# Single-residue replacements in a nanobody designed against ribosomal protein uL24

The target was large ribosomal subunit protein uL24 from the PVC group, possibly a single domain of it.

Target sequence: MKMHVKRGDTVLVLSGADAGKTGKVLQVFPSQARAIVEGIRQVTRHLRKSQDYPKGAIIKKEAPLHVSKLKRQASAAKSVPPRPEKKAK

Starting nanobody, numbered sequentially rather than by an antibody scheme: QVQLVESGGGLVQTGGSLRLSCAASGRTSSLYWMGWFRQAPGKEREFVSSIHLALNVPFYANSVKGRFTISRDNAKNTVYLQMNSLKAEDTAVYYCAATDGGYVDSRREESYNYWGQGTQVTVSS

All structures were computer models, and every effect on binding was predicted by scoring their interfaces, not measured.

## 1. Y103W

Y103, in CDR3 of the starting nanobody, lay against target residues T10, G23, K24 and V80. With tryptophan in its place, the design was expected to be a much weaker binder, and no reliable binding mode emerged. The larger indole ring may have been difficult to fit against this part of the target. The starting design remained the current lead.

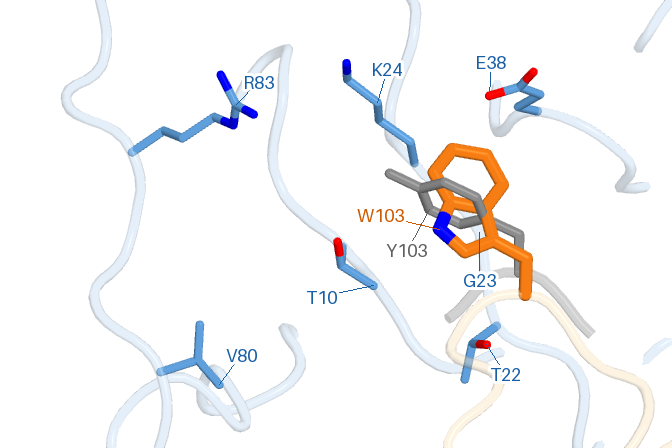
Y103W near target T10, G23, K24 and V80, with the old side chain in gray, the new one in orange and target residues in blue. Only one of the repeated predictions is pictured each time, with dashes for its possible hydrogen bonds; only those that persist from model to model count as bonds in the text.

## 2. G101W

G101 in CDR3 made no persistent contact with the target. Its replacement by tryptophan was expected to reduce affinity and was not kept. The position of the nanobody became uncertain, with no lost contact of G101 to account for it. A bulky ring might have disturbed the shape of the loop.

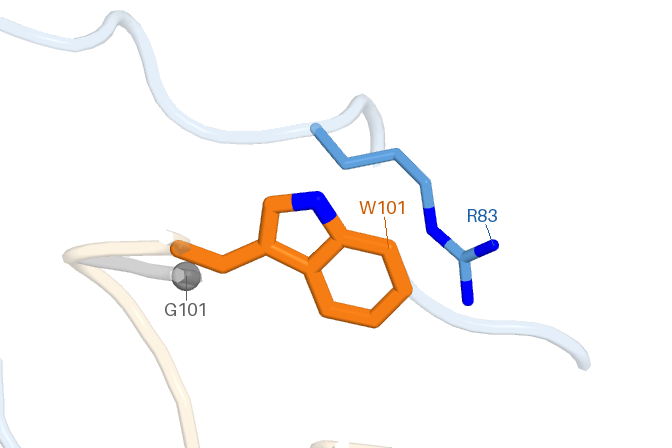
G101W shown with target R83.

## 3. D105G

D105 in CDR3 rested against target K21. The glycine design was predicted to bind far more weakly than the current lead, and it could not be placed on the target with confidence. Glycine removed a negative charge beside the lysine and added backbone flexibility between nanobody V104 and S106, both of which hydrogen-bonded to the target. Either effect could have contributed.

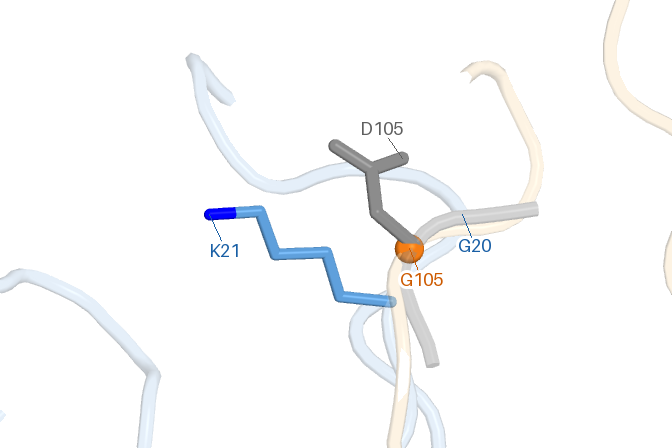
D105G, superposed on the earlier pose, with target G20 and K21.

## 4. L55R

L55 in CDR2 contacted L12, K71 and Q73 of the target. Arginine at this position was inferior by the score and gave no dependable model of the complex. A long, positively charged side chain was probably a poor partner for both the nonpolar L12 and the positive K71 of the target.

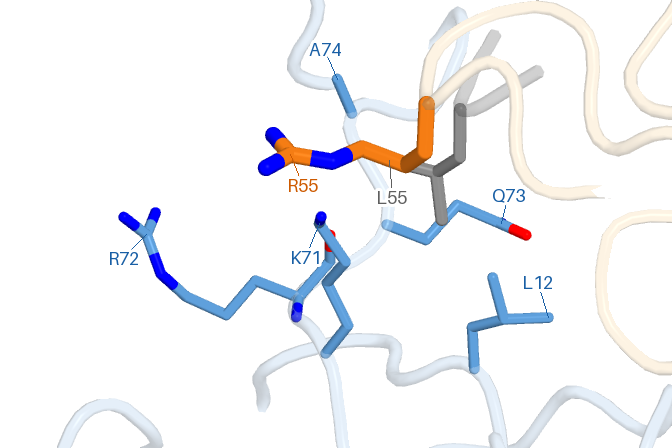
L55R with target L12, K71, R72 and Q73.

## 5. R107E

R107 in CDR3 hydrogen-bonded to the backbone of target A17 and A19 and lay against D18 and A19, while sitting near the like-charged K21. Reversing its charge with glutamate was expected to reduce affinity sharply. The binding mode was left unresolved. Glutamate cannot donate hydrogen bonds to backbone carbonyls and may have been repelled by target D18, costs that apparently exceeded any relief near K21.

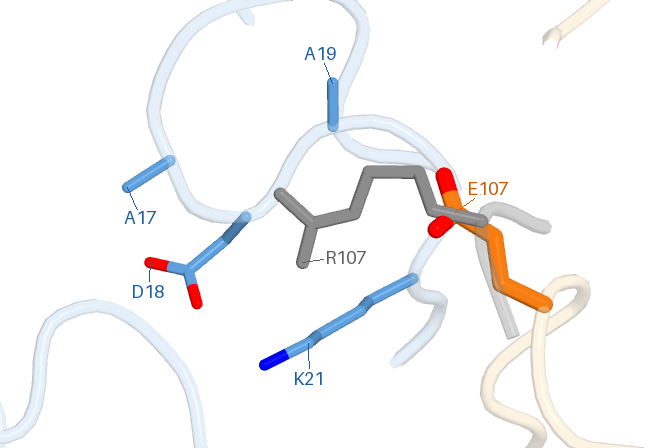
R107E with target A17, D18, A19 and K21.

## 6. L55V

Valine replaced the CDR2 leucine that touched target L12, K71 and Q73. The design was expected to be a weaker binder than the current lead, and its placement was unreliable. Although still hydrophobic, valine is shorter and branches next to the backbone, so it may not have reached the surface that leucine covered.

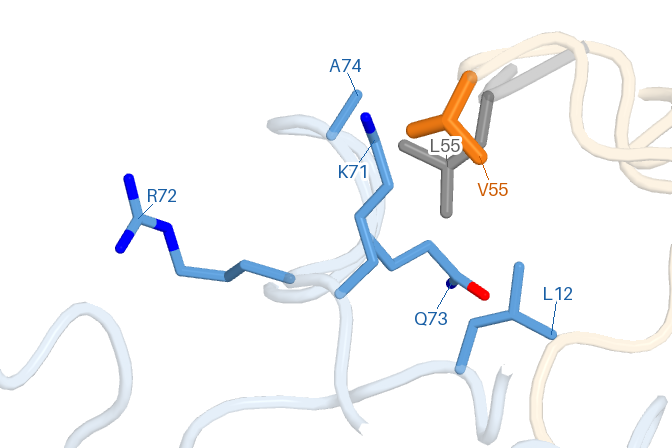
L55V with target L12, K71, R72 and Q73.

## 7. F59Y

F59 in CDR2 covered a largely nonpolar patch formed by target L12, L14, A19 and G20. Tyrosine, which adds only a hydroxyl group, was far inferior by the score. No well-defined complex was obtained. The patch may have offered neither room nor a hydrogen-bonding partner for the hydroxyl.

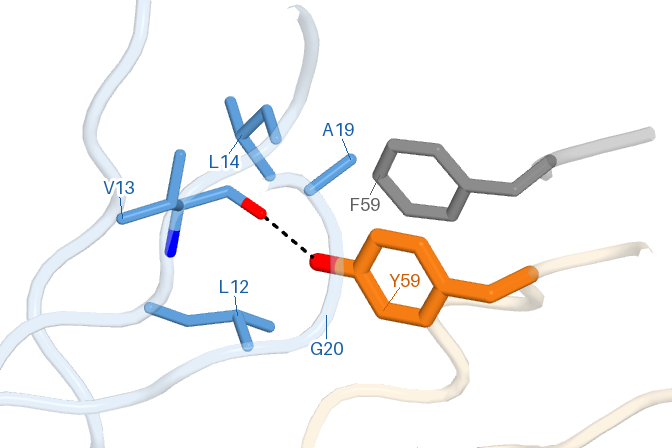
F59Y with target L12, L14, A19 and G20.

## 8. G101K

Lysine was introduced at G101, the CDR3 position without a steady target contact. Predicted affinity was essentially unchanged, and the starting design stayed the current lead. K101 also made no lasting contact, although nanobody R107 now lay against target K21. The position seemed able to hold a flexible, polar side chain more readily than tryptophan, but without benefit.

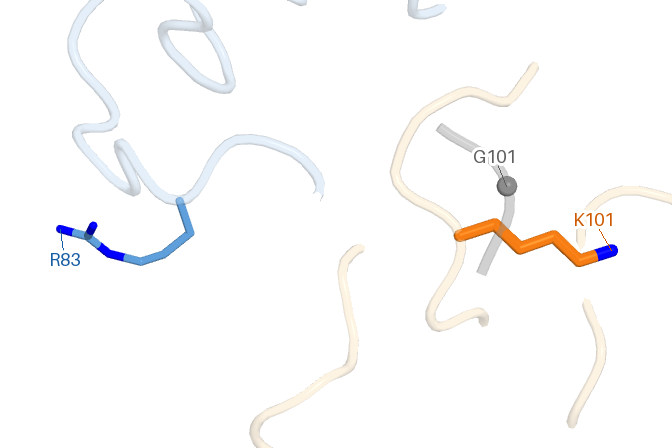
G101K shown with target R83.

## 9. G102A

G102 in CDR3 formed a hydrogen bond to target T22 through its backbone. Replacement by alanine was expected to enhance affinity, and this design became the current lead. A102 kept the bond to T22 and formed another backbone hydrogen bond, to target Q73. A methyl group cannot make such a bond itself, so it probably acted by restricting the loop to a suitable conformation.

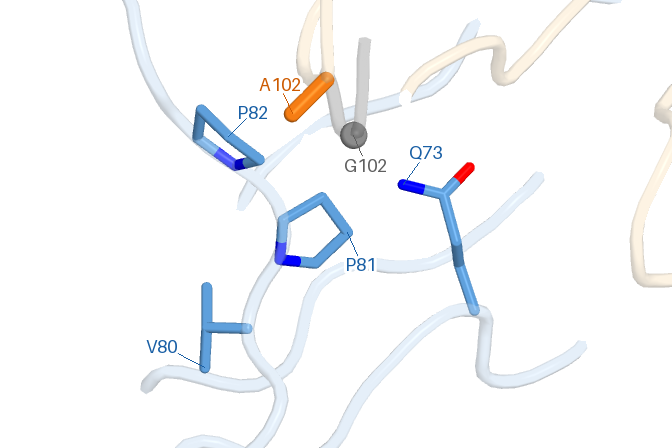
G102A with target Q73, V80, P81 and P82.

## 10. S106P

S106 in CDR3 hydrogen-bonded to the backbone of target G20 through both its main chain and its side chain. On the G102A background, proline was predicted to bind much more weakly, and the nanobody found no convincing position on the target. Proline has neither an amide hydrogen nor a hydroxyl, and its ring constrains the backbone, so it probably could not reproduce the pairing with G20.

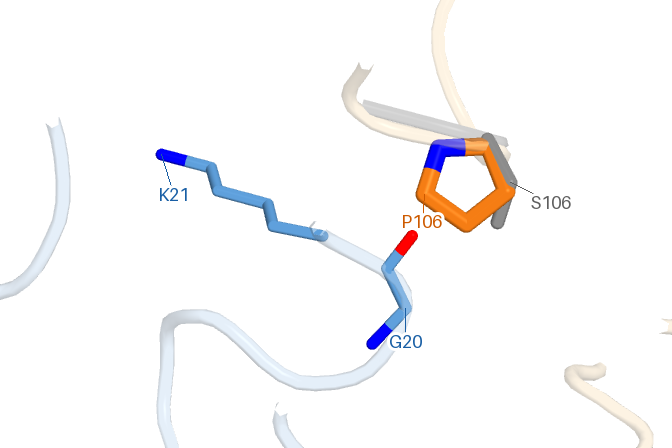
S106P, superposed on the earlier pose, with target G20 and K21.

## 11. L55I

L55, the CDR2 residue against target L12, K71 and Q73, was exchanged for its isomer isoleucine. This design was inferior by the score to the current lead. I55 touched the same residues, but the hydrogen bond from nanobody A102 to target Q73 disappeared. The different branching may have shifted the packing around Q73. Together with the valine result, this suggested that the shape of leucine mattered as well as its hydrophobicity.

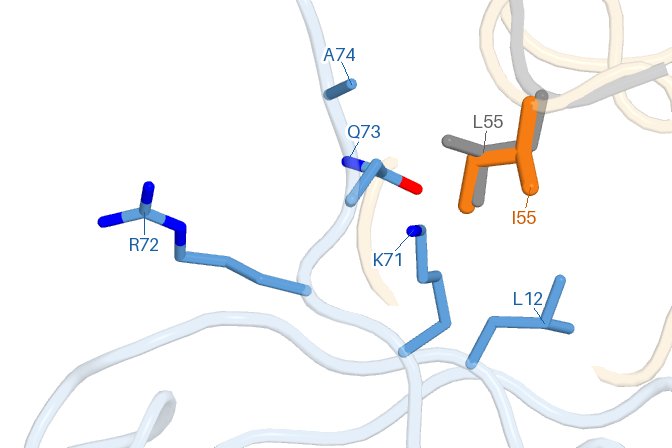
L55I with target L12, K71, R72 and Q73.

## 12. H52S

H52 in CDR2 contacted target L12 and Q73 and hydrogen-bonded to the latter. With serine there, the design was expected to bind about as tightly as the current lead, and it was not adopted. S52 only grazed the two residues, and nanobody A102 lost its bond to Q73, while nanobody A54 came into contact with Q73. That new contact may have partly compensated. The result also suggested that loss of the A102 bond was not, alone, enough to explain the L55I outcome.

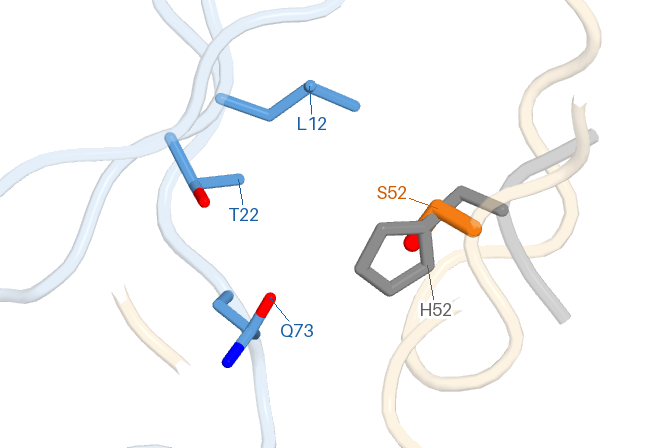
H52S with target L12, T22 and Q73.

## 13. L55K

Lysine took the place of L55 in CDR2, beside target L12, K71 and Q73. The replacement was expected to reduce affinity greatly, and no trustworthy arrangement of the two chains was found. As with arginine, the likely cause was a positive charge brought near target K71, combined with poorer nonpolar contact with L12.

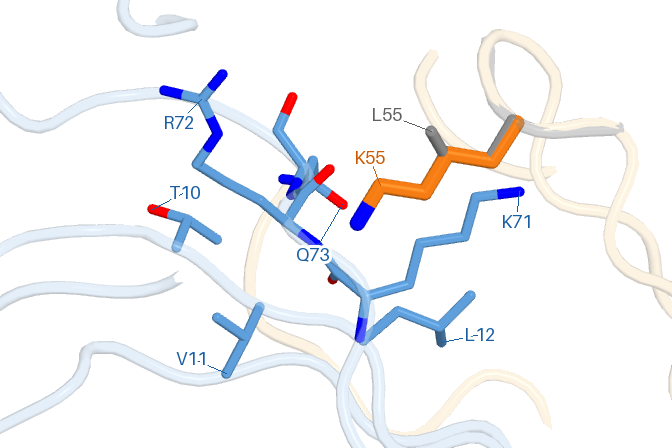
L55K, superposed on the earlier pose, with target L12, K71, R72 and Q73.

## 14. W33L

W33 in CDR1 lay across target L12, G20 and T22. The leucine design was expected to be a far weaker binder than the current lead. Its binding mode was uncertain. Leucine is hydrophobic but has no flat ring, and it may have covered this stretch of the target surface too poorly.

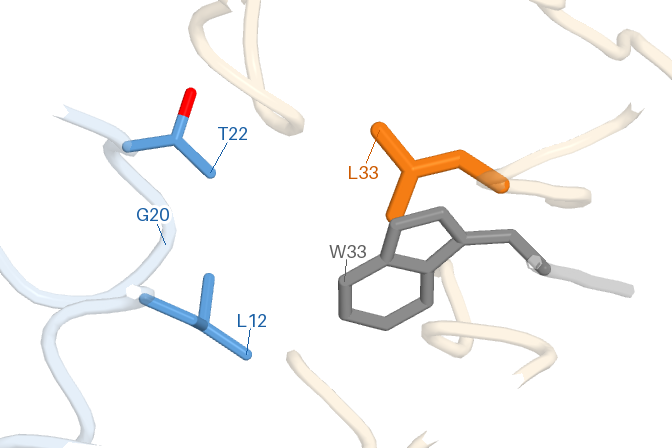
W33L with target L12, G20 and T22.

## 15. W33F

The same CDR1 tryptophan, in contact with target L12, G20 and T22, was replaced by phenylalanine. This design was predicted to bind more tightly and became the current lead, now carrying W33F + G102A. F33 kept the contacts with L12 and T22 but no longer reached G20, so added contact did not explain the gain. Given the leucine result, an aromatic face appeared to be important, and the smaller ring may have fitted more comfortably.

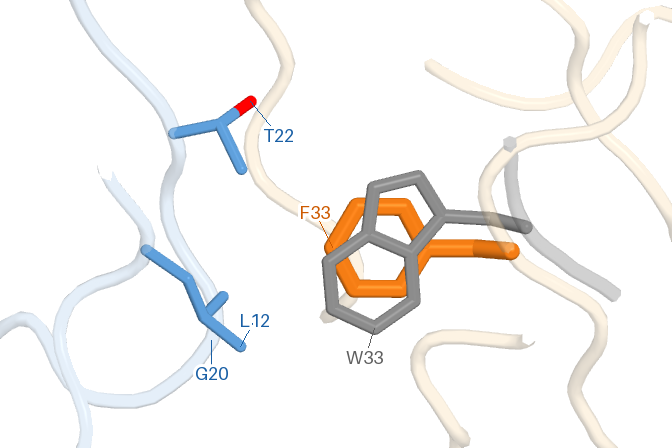
W33F with target L12, G20 and T22.

## 16. S106Y

Tyrosine replaced S106, the CDR3 residue whose main chain and hydroxyl both bonded to the backbone of target G20. The design was far inferior by the score, and the complex could not be modelled with confidence. Tyrosine carries its hydroxyl at the far end of a large ring, which probably prevented the close approach that serine allowed.

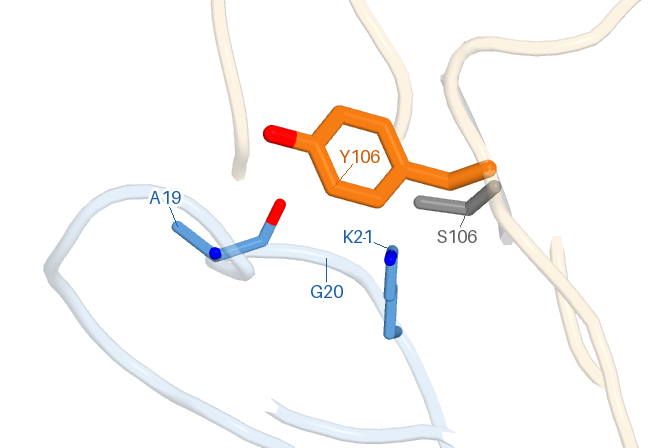
S106Y, superposed on the earlier pose, with target A19, G20 and K21.

## 17. S106E

S106, paired with target G20 in the current lead, was changed to glutamate. Much weaker binding was predicted, again without a settled position for the nanobody. Glutamate is longer than serine and cannot stand in for its hydroxyl as a hydrogen-bond donor. The proline, tyrosine and glutamate results were all consistent with a need for a small hydrogen-bonding residue close to the target backbone.

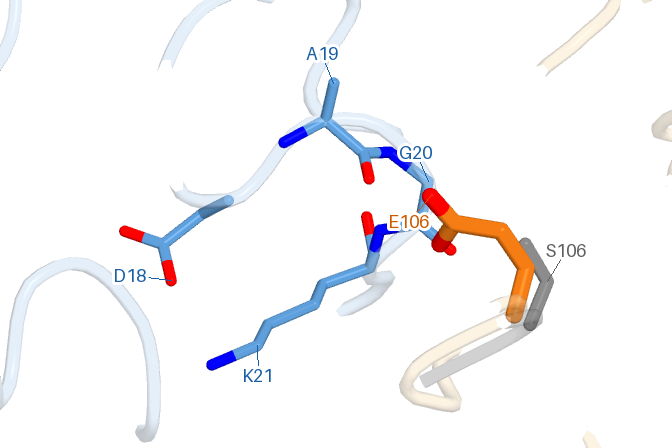
S106E, superposed on the earlier pose, with target D18, A19, G20 and K21.

## 18. Y103D

In the current lead, Y103 of CDR3 rested on target T10, G23 and K24. Replacement by aspartate was expected to reduce affinity and was not kept. D103 lost those contacts and sat near target E38, which carries the same charge. Repulsion and the loss of nonpolar surface probably outweighed any attraction to target K24.

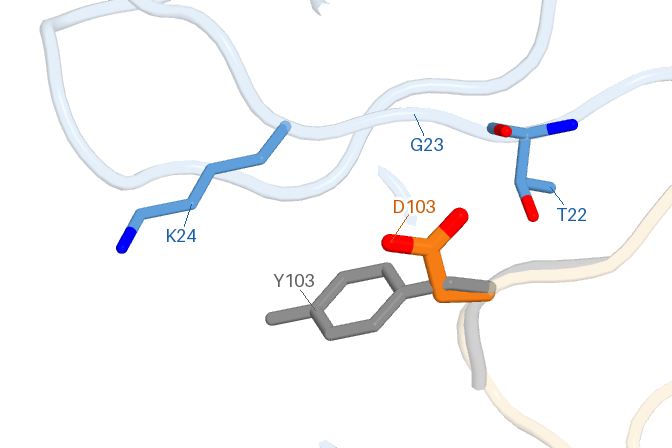
Y103D, with the earlier nanobody superposed on the new pose, near target T22, G23 and K24.

## 19. Y103I

Isoleucine was placed at position 103 of CDR3, where tyrosine contacted target T10, G23 and K24. The design was superior by the score and became the current lead. I103 only brushed target T10, T22, G23 and K24, so direct contacts did not account for the improvement. Considered with tryptophan and aspartate, the result suggested a preference for an uncharged residue of moderate size. The β-branched side chain may also have favored an extended backbone next to nanobody V104, which paired with target T22.

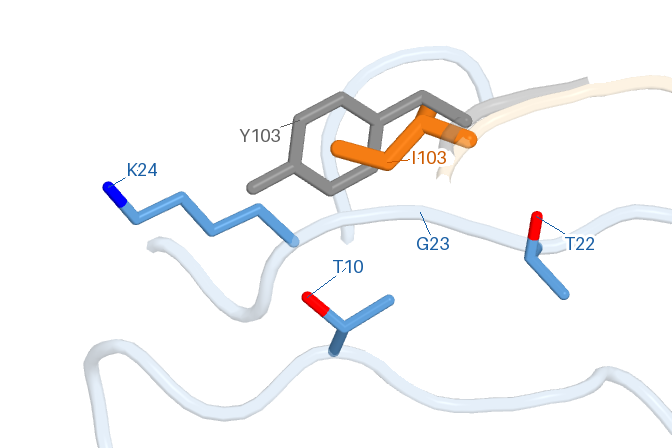
Y103I with target T10, T22, G23 and K24.

## The best design and what the predictions favor

The best design overall carried W33F + G102A + Y103I. It was expected to be a much stronger binder than the starting nanobody, and its interface was modelled with confidence.

Final sequence: QVQLVESGGGLVQTGGSLRLSCAASGRTSSLYFMGWFRQAPGKEREFVSSIHLALNVPFYANSVKGRFTISRDNAKNTVYLQMNSLKAEDTAVYYCAATDGAIVDSRREESYNYWGQGTQVTVSS

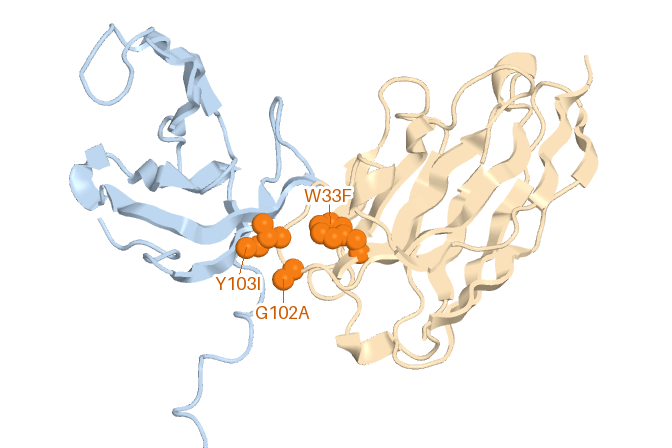
The whole final complex, with the target in pale blue, the nanobody in pale orange and the side chains of W33F + G102A + Y103I as orange spheres.

The predictions favored a binder that covered the nonpolar surface around target L12 with closely fitting side chains. Nanobody F33, H52, L55, V57 and F59 all touched that residue, and V57 and F59 extended the contact to target L14. Phenylalanine was preferred to tryptophan or leucine at position 33, and to tyrosine at 59. Position 55 favored leucine over both β-branched and positively charged residues. Nanobody Y32 and H52 contacted target Q73, although serine at 52 made little predicted difference.

The other main element was hydrogen bonding between CDR3 and the target segment from A17 to T22. Nanobody A102 bonded to target T22 and Q73, V104 paired with the backbone of T22, and S106 paired with that of G20. Nanobody D105 lay against target K21, and R107 bonded to the backbone of A17 and A19 beside D18. The predictions favored alanine over glycine at 102, isoleucine at 103, and retention of aspartate at 105, serine at 106 and arginine at 107. They argued against tryptophan at 101 or 103, glycine at 105, proline or larger side chains at 106, and acidic residues at 103 or 107, near target E38 and D18 respectively.